Substitutions in a minibinder against a bacterial MobB domain protein

The target was a bacterial molybdopterin-guanine dinucleotide biosynthesis protein B (MobB) domain-containing protein: MNSAVLDDMLSLSRTTGHGAIFGFAGYSGSGKTTLAEKLIDYFYQKNIEIAVVKHAHHNFEADHEGKDSYRLRVAGSRQVLVSSVTRSALFTENRSEEEPSLKSLLSRLEPARLVLVEGFKKEFIPKLEIWQKSNQSPLLYLQDETILAMVTDDDILDLPIPRFHLNEIQKIADFIISTVGIKF

The starting binder had 67 residues: MKRFRLKLDKVKDPDGNPIELAAALADGSIIVNVREPDGRGRADIVSPEENPELYAQLKAALEEERR

The site lay on the target's N-terminal helix, its C-terminal helix and the loops between E145 and H165, a surface of both nonpolar and charged residues. All structures and binding effects here came from computation, not experiment. Each design was made from the best one so far, called the template, and compared with it.

The first design carried R35K, in the binder's second strand. The starting binder had no reliable placement on the target, so R35 had no known partners. The substitution was predicted to weaken binding. The lysine version was equally unsettled, leaving no contacts to explain the difference.

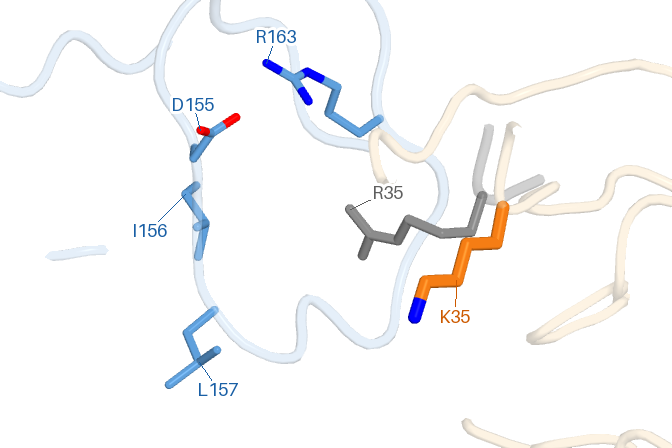
R35K near target D155, I156, L157 and R163, with the old side chain gray, the new one orange and target residues blue. Only one of the repeated predictions is pictured each time, with dashes for its possible hydrogen bonds; a bond that most other predictions lack is treated as absent in the text.

S29D put a negative charge on the same strand, where the serine's contacts were likewise unknown. This design came out behind in the prediction. It too lacked a dependable pose, and the starting sequence remained the template.

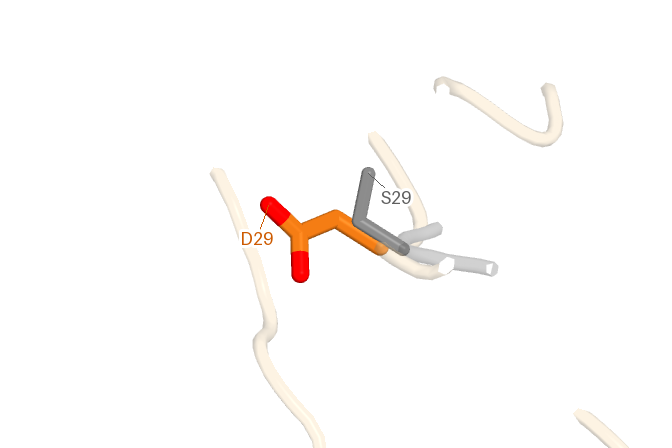
S29D, with the old binder laid onto the new pose and no target residue close enough to draw.

A26K lengthened a loop residue that had no assignable contacts. Predicted affinity was higher, and this became the template. The binder now had a defined position, with K26 against target L10 and G181 and its backbone hydrogen-bonded to that of target S178. Lysine's long hydrocarbon stem probably supplied packing beyond alanine's reach.

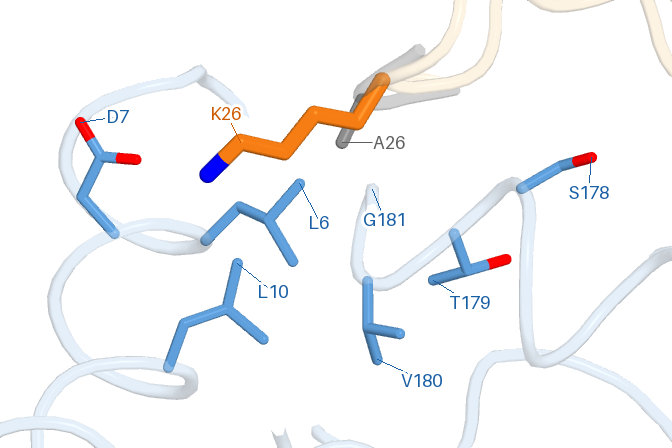
A26K with target L6, D7, L10 and S178 to G181.

R5F replaced an arginine in the binder's N-terminal loop that made no consistent contact with the target. The modelled interface improved greatly, and the substitution was kept. F5 rested on target L148, I161 and P162, a nonpolar patch likely better suited to a ring than to a charge. The pose also shifted, bringing binder F4, L25 and K26 against target L6, T179 and V180, respectively.

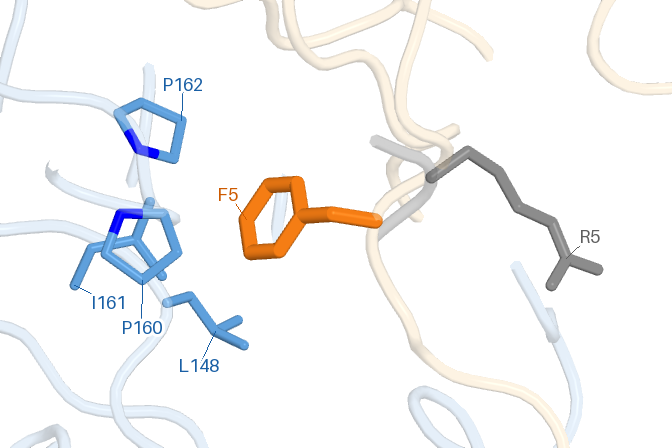
R5F with target L148, P160, I161 and P162, the old binder laid onto the new pose.

L25Y changed a first-strand leucine that lay against target F175, S178 and T179. The design was expected to be a much weaker binder. It no longer had a reliable placement, perhaps because tyrosine was too large for the space against the target's C-terminal helix.

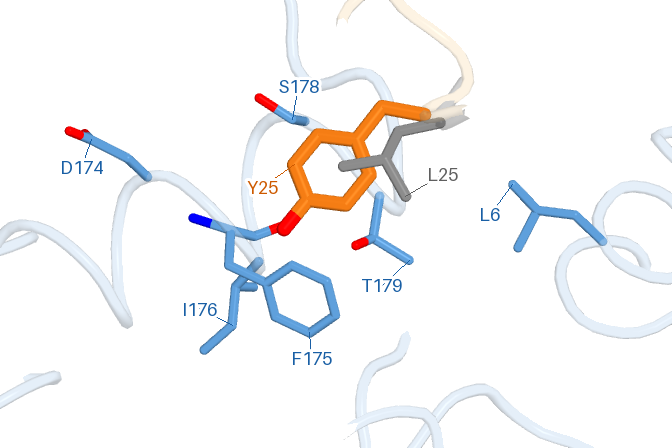
L25Y with target F175, S178, T179 and their neighbours, the variant laid onto the earlier pose.

In the third strand, R40Y removed an arginine that touched target D155 but also sat near the like charge of target R163. Predicted affinity was far lower. The binder moved to another pose, in which Y40 had no lasting partner. Any relief from repulsion was apparently outweighed, possibly by the loss of a positive charge beside the aspartate.

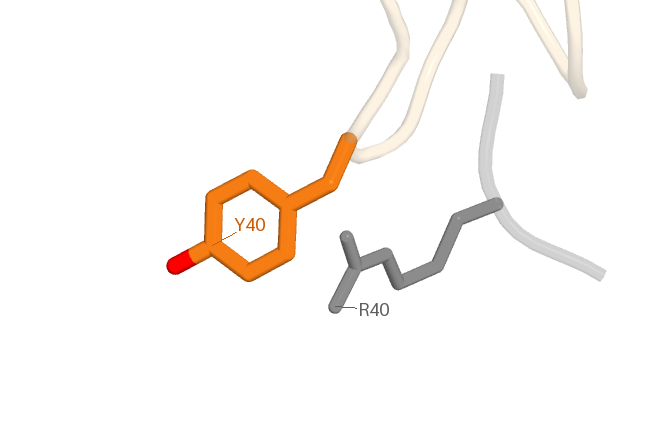
R40Y, with the old binder laid onto the new pose and no target residue within drawing range.

K26H revisited the loop lysine, which in this template formed a salt bridge with target D7, contacted target L10, V180 and G181, and kept its backbone bond to S178. The modelled interface deteriorated. Histidine preserved the backbone bond and the L10 and V180 contacts, but lost D7 and G181. Being shorter and mostly neutral, it was probably a poor partner for the aspartate.

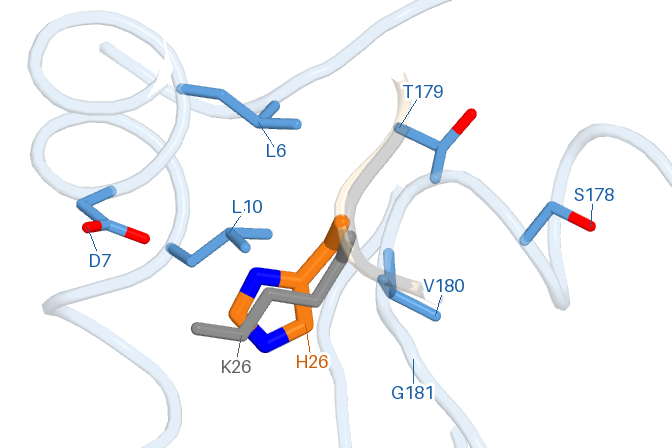
K26H with target D7, L10, S178, V180 and G181.

F5Y added a hydroxyl to the ring lying on target L148, I161 and P162. This design came out ahead in the prediction and became the template. Y5 retained all of that packing and added a hydrogen bond to the backbone of target L148. The gain likely came from satisfying a polar group at the edge of the nonpolar patch.

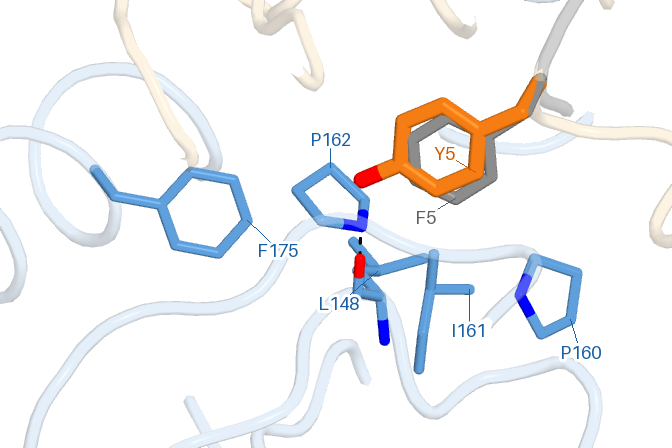
F5Y with target L148, P160, I161, P162 and F175.

R66E reversed a charge near the end of the binder's helix, where the arginine touched target M1. Predicted affinity was about the same, and the template stayed. E66 still touched M1 and hydrogen-bonded to its backbone, while binder N33 lost its bond to the backbone of target R163. Either these changes offset each other or neither mattered much.

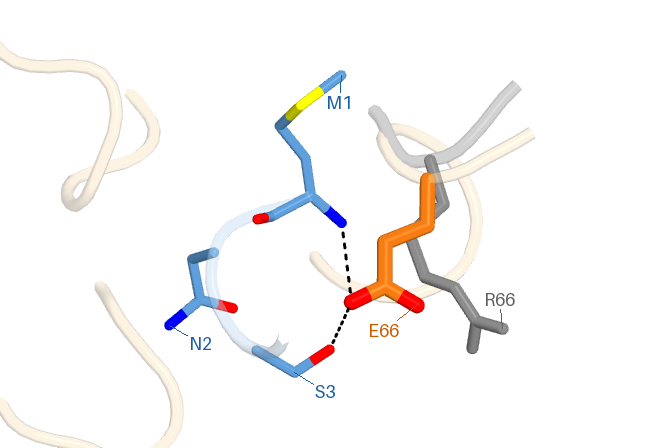
R66E with target M1, N2 and S3.

K2Q neutralized a loop lysine that contacted target E145 and hydrogen-bonded to the backbones of E145 and I147. It came out level in the prediction and was not kept. Glutamine made the same hydrogen bonds and leaned on target I161 instead, while binder N33 and G41 lost their bonds to target R163. A hydrogen-bond donor seemed sufficient here, with or without a charge.

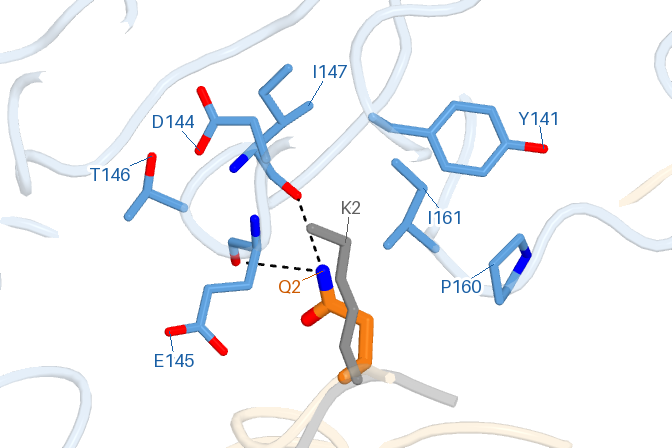
K2Q with target E145, T146, I147 and I161.

G41R added a long side chain to a third-strand glycine whose backbone hydrogen-bonded to target R163. The substitution was predicted to weaken binding sharply. The binder sat differently, with R41 touching target P138 and bonding to Q143. The original pose may have had no room for a bulky positive group so near the target's arginine.

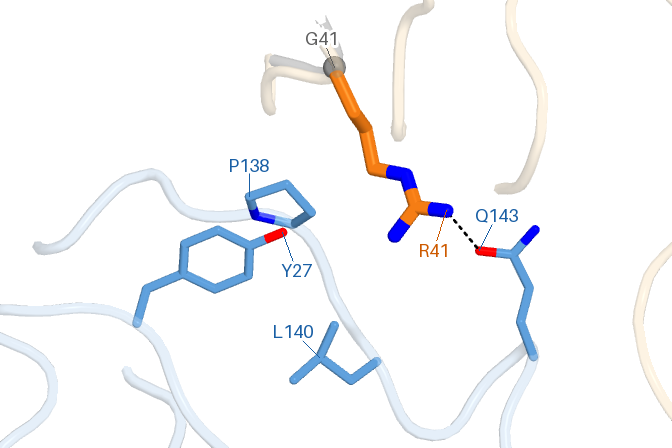
G41R with target Y27, P138, L140 and Q143, the old binder laid onto the new pose.

F4N replaced a loop phenylalanine that lay against target N2, L6 and L148 and made a backbone hydrogen bond to N2. Predicted affinity was lower. N4 reached only target M1, through packing and a backbone bond, and binder Y5 lost its packing on target L148. Binder R3 gained contacts with target Y141, D144 and E145, but these apparently could not replace a ring covering two leucines.

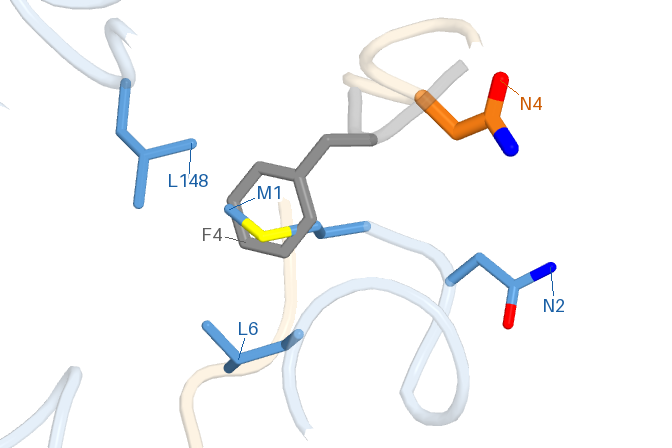
F4N with target M1, N2, L6 and L148.

D44L made a third-strand residue nonpolar where the aspartate had only grazed target K171. The design fell far behind in the prediction. The pose changed, and L44 found no consistent partner. So faint an original contact did not explain so large a loss.

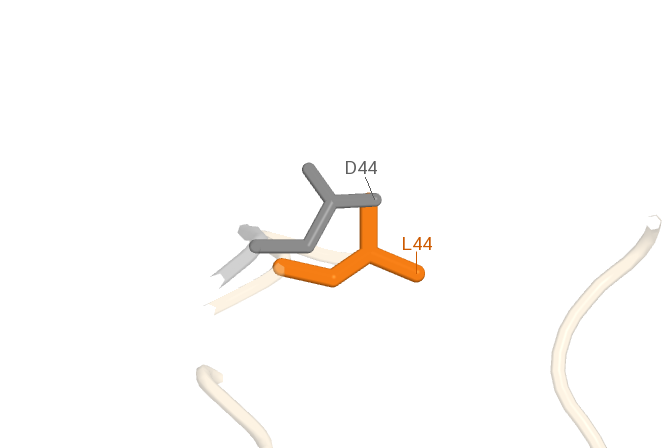
D44L, with the old binder laid onto the new pose and no target residue near enough to show.

L62N altered a leucine in the binder's helix that had no regular contact with the target. The result was expected to be a weaker binder. N62 touched target M1 and bonded to its backbone, and the backbone of binder A43 gained a bond to target K171. However, binder F4 lost its packing on target N2, and binder S29 and N33 lost hydrogen bonds to target S178 and R163. The leucine may have supported the binder's own fold.

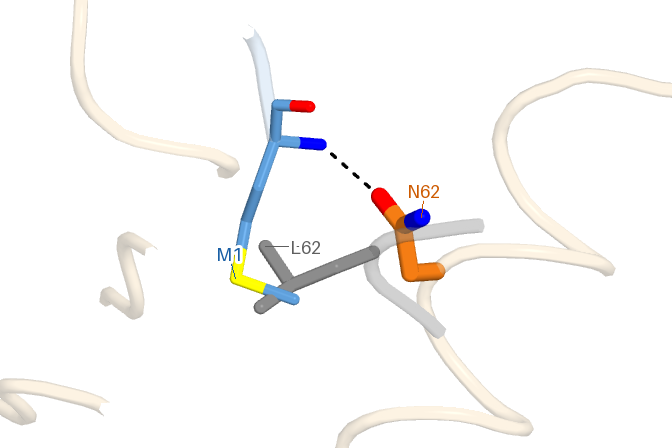
L62N with target M1.

A43V enlarged a third-strand alanine that fitted against target P162 and F164 and paired, backbone to backbone, with R163. The modelled interface deteriorated badly. The pose shifted, placing V43 by target Q136 and P138, and binder L21, S29 and N33 lost contacts with target P160, S178 and P162, respectively. A branched side chain was probably too bulky where the backbones met so closely.

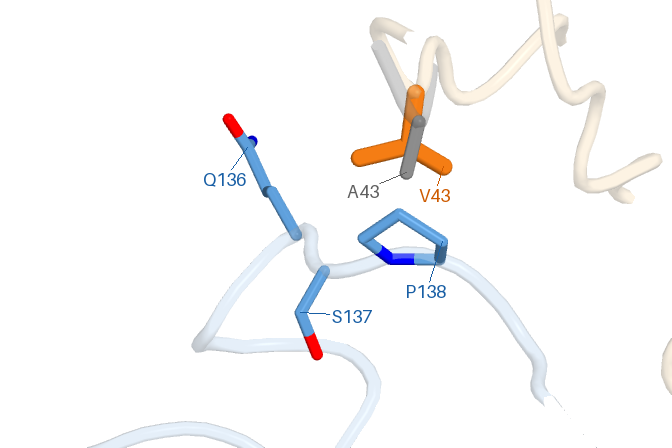
A43V with target Q136, S137 and P138, the old binder laid onto the new pose.

L6Y changed a binder loop leucine with no persistent target contact. Binding was predicted to be essentially unchanged, and the template was retained. Y6 made no lasting contact either, which probably explained the tolerance. Binder F4 traded packing on target N2 for S3, and binder L21 picked up target P162.

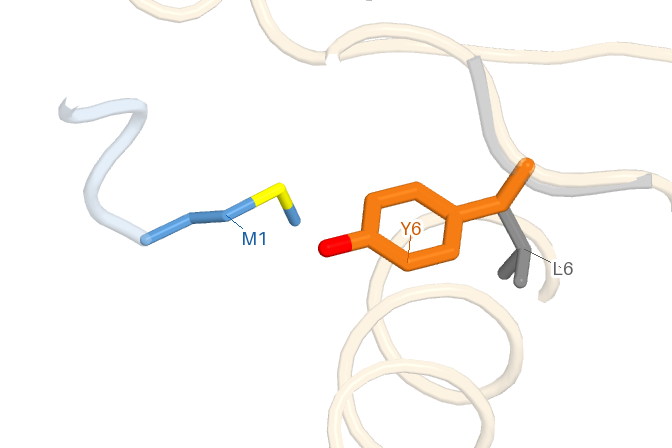
L6Y with target M1.

D44W placed a large aromatic group at the aspartate that just brushed target K171. Predicted affinity dropped steeply. As with leucine, the pose changed and the new side chain had no stable partner. Both results suggested that the aspartate mattered, perhaps through attraction to the lysine or by shaping the binder, though the contacts could not say which.

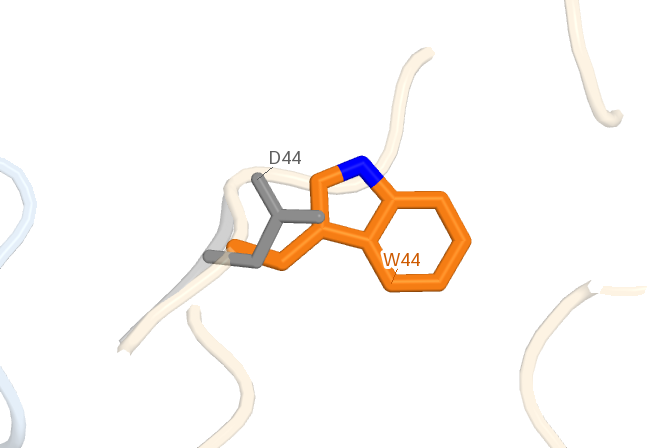
D44W, with the old binder laid onto the new pose and no target residue close enough to appear.

I31L moved the branch point of a second-strand side chain resting on target P162 and F175. This design was expected to bind far more weakly. Leucine touched the same residues, but binder F4, Y5 and L21 lost their packing on target N2, L148 and P160, respectively. Isoleucine's shape and preference for strands may have held the surrounding interface in place.

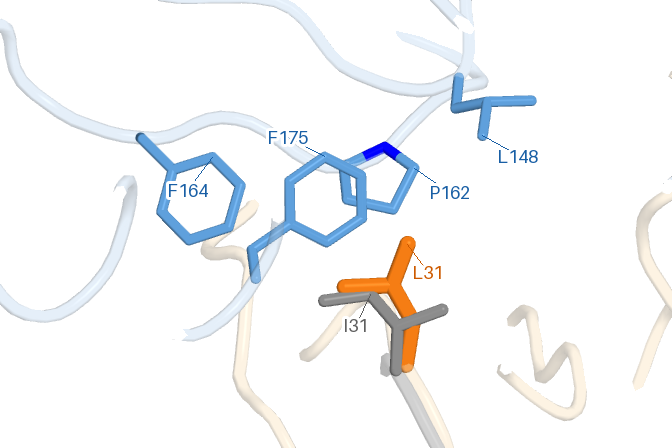
I31L with target L148, P162, F164 and F175.

The best design overall was the template carrying A26K and R5Y, the latter reached by way of phenylalanine: MKRFYLKLDKVKDPDGNPIELAAALKDGSIIVNVREPDGRGRADIVSPEENPELYAQLKAALEEERR

It had a confidently modelled interface and was predicted to bind far more strongly than the starting binder.

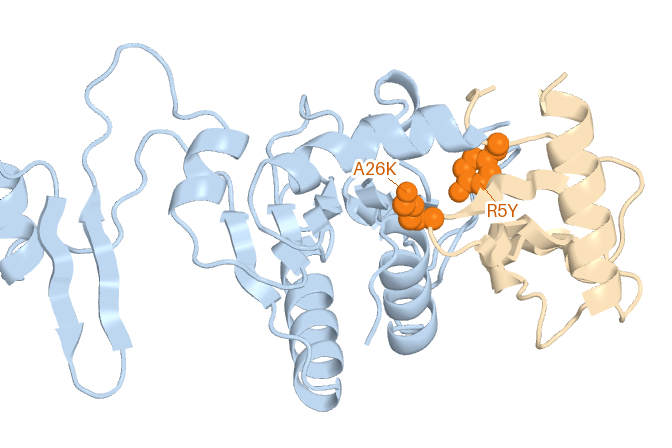
The final complex, with the target pale blue, the binder pale orange and the side chains that differ from the start as orange spheres.

For this target, the predictions favored aromatic rings on the binder's N-terminal loop: F4 over target L6 and L148, and Y5 over target L148, I161 and P162, hydrogen-bonded to the L148 backbone. At binder position 26 they favored a long, positive side chain that could lie along target L10 and reach D7. They also favored closely fitted aliphatic residues, with binder L25 against the target's C-terminal helix and I31 on target P162 and F175.

In the binder's third strand, the predictions preferred small G41 and A43, whose backbones bonded to target R163, along with charged R40 and D44. Binder positions 2, 6 and 66 tolerated the substitutions tried. The changes to avoid were added bulk at binder positions 25, 41 and 43, altered branching at 31, tyrosine at 40, large nonpolar groups at 44, and a small polar residue in place of F4 or L62.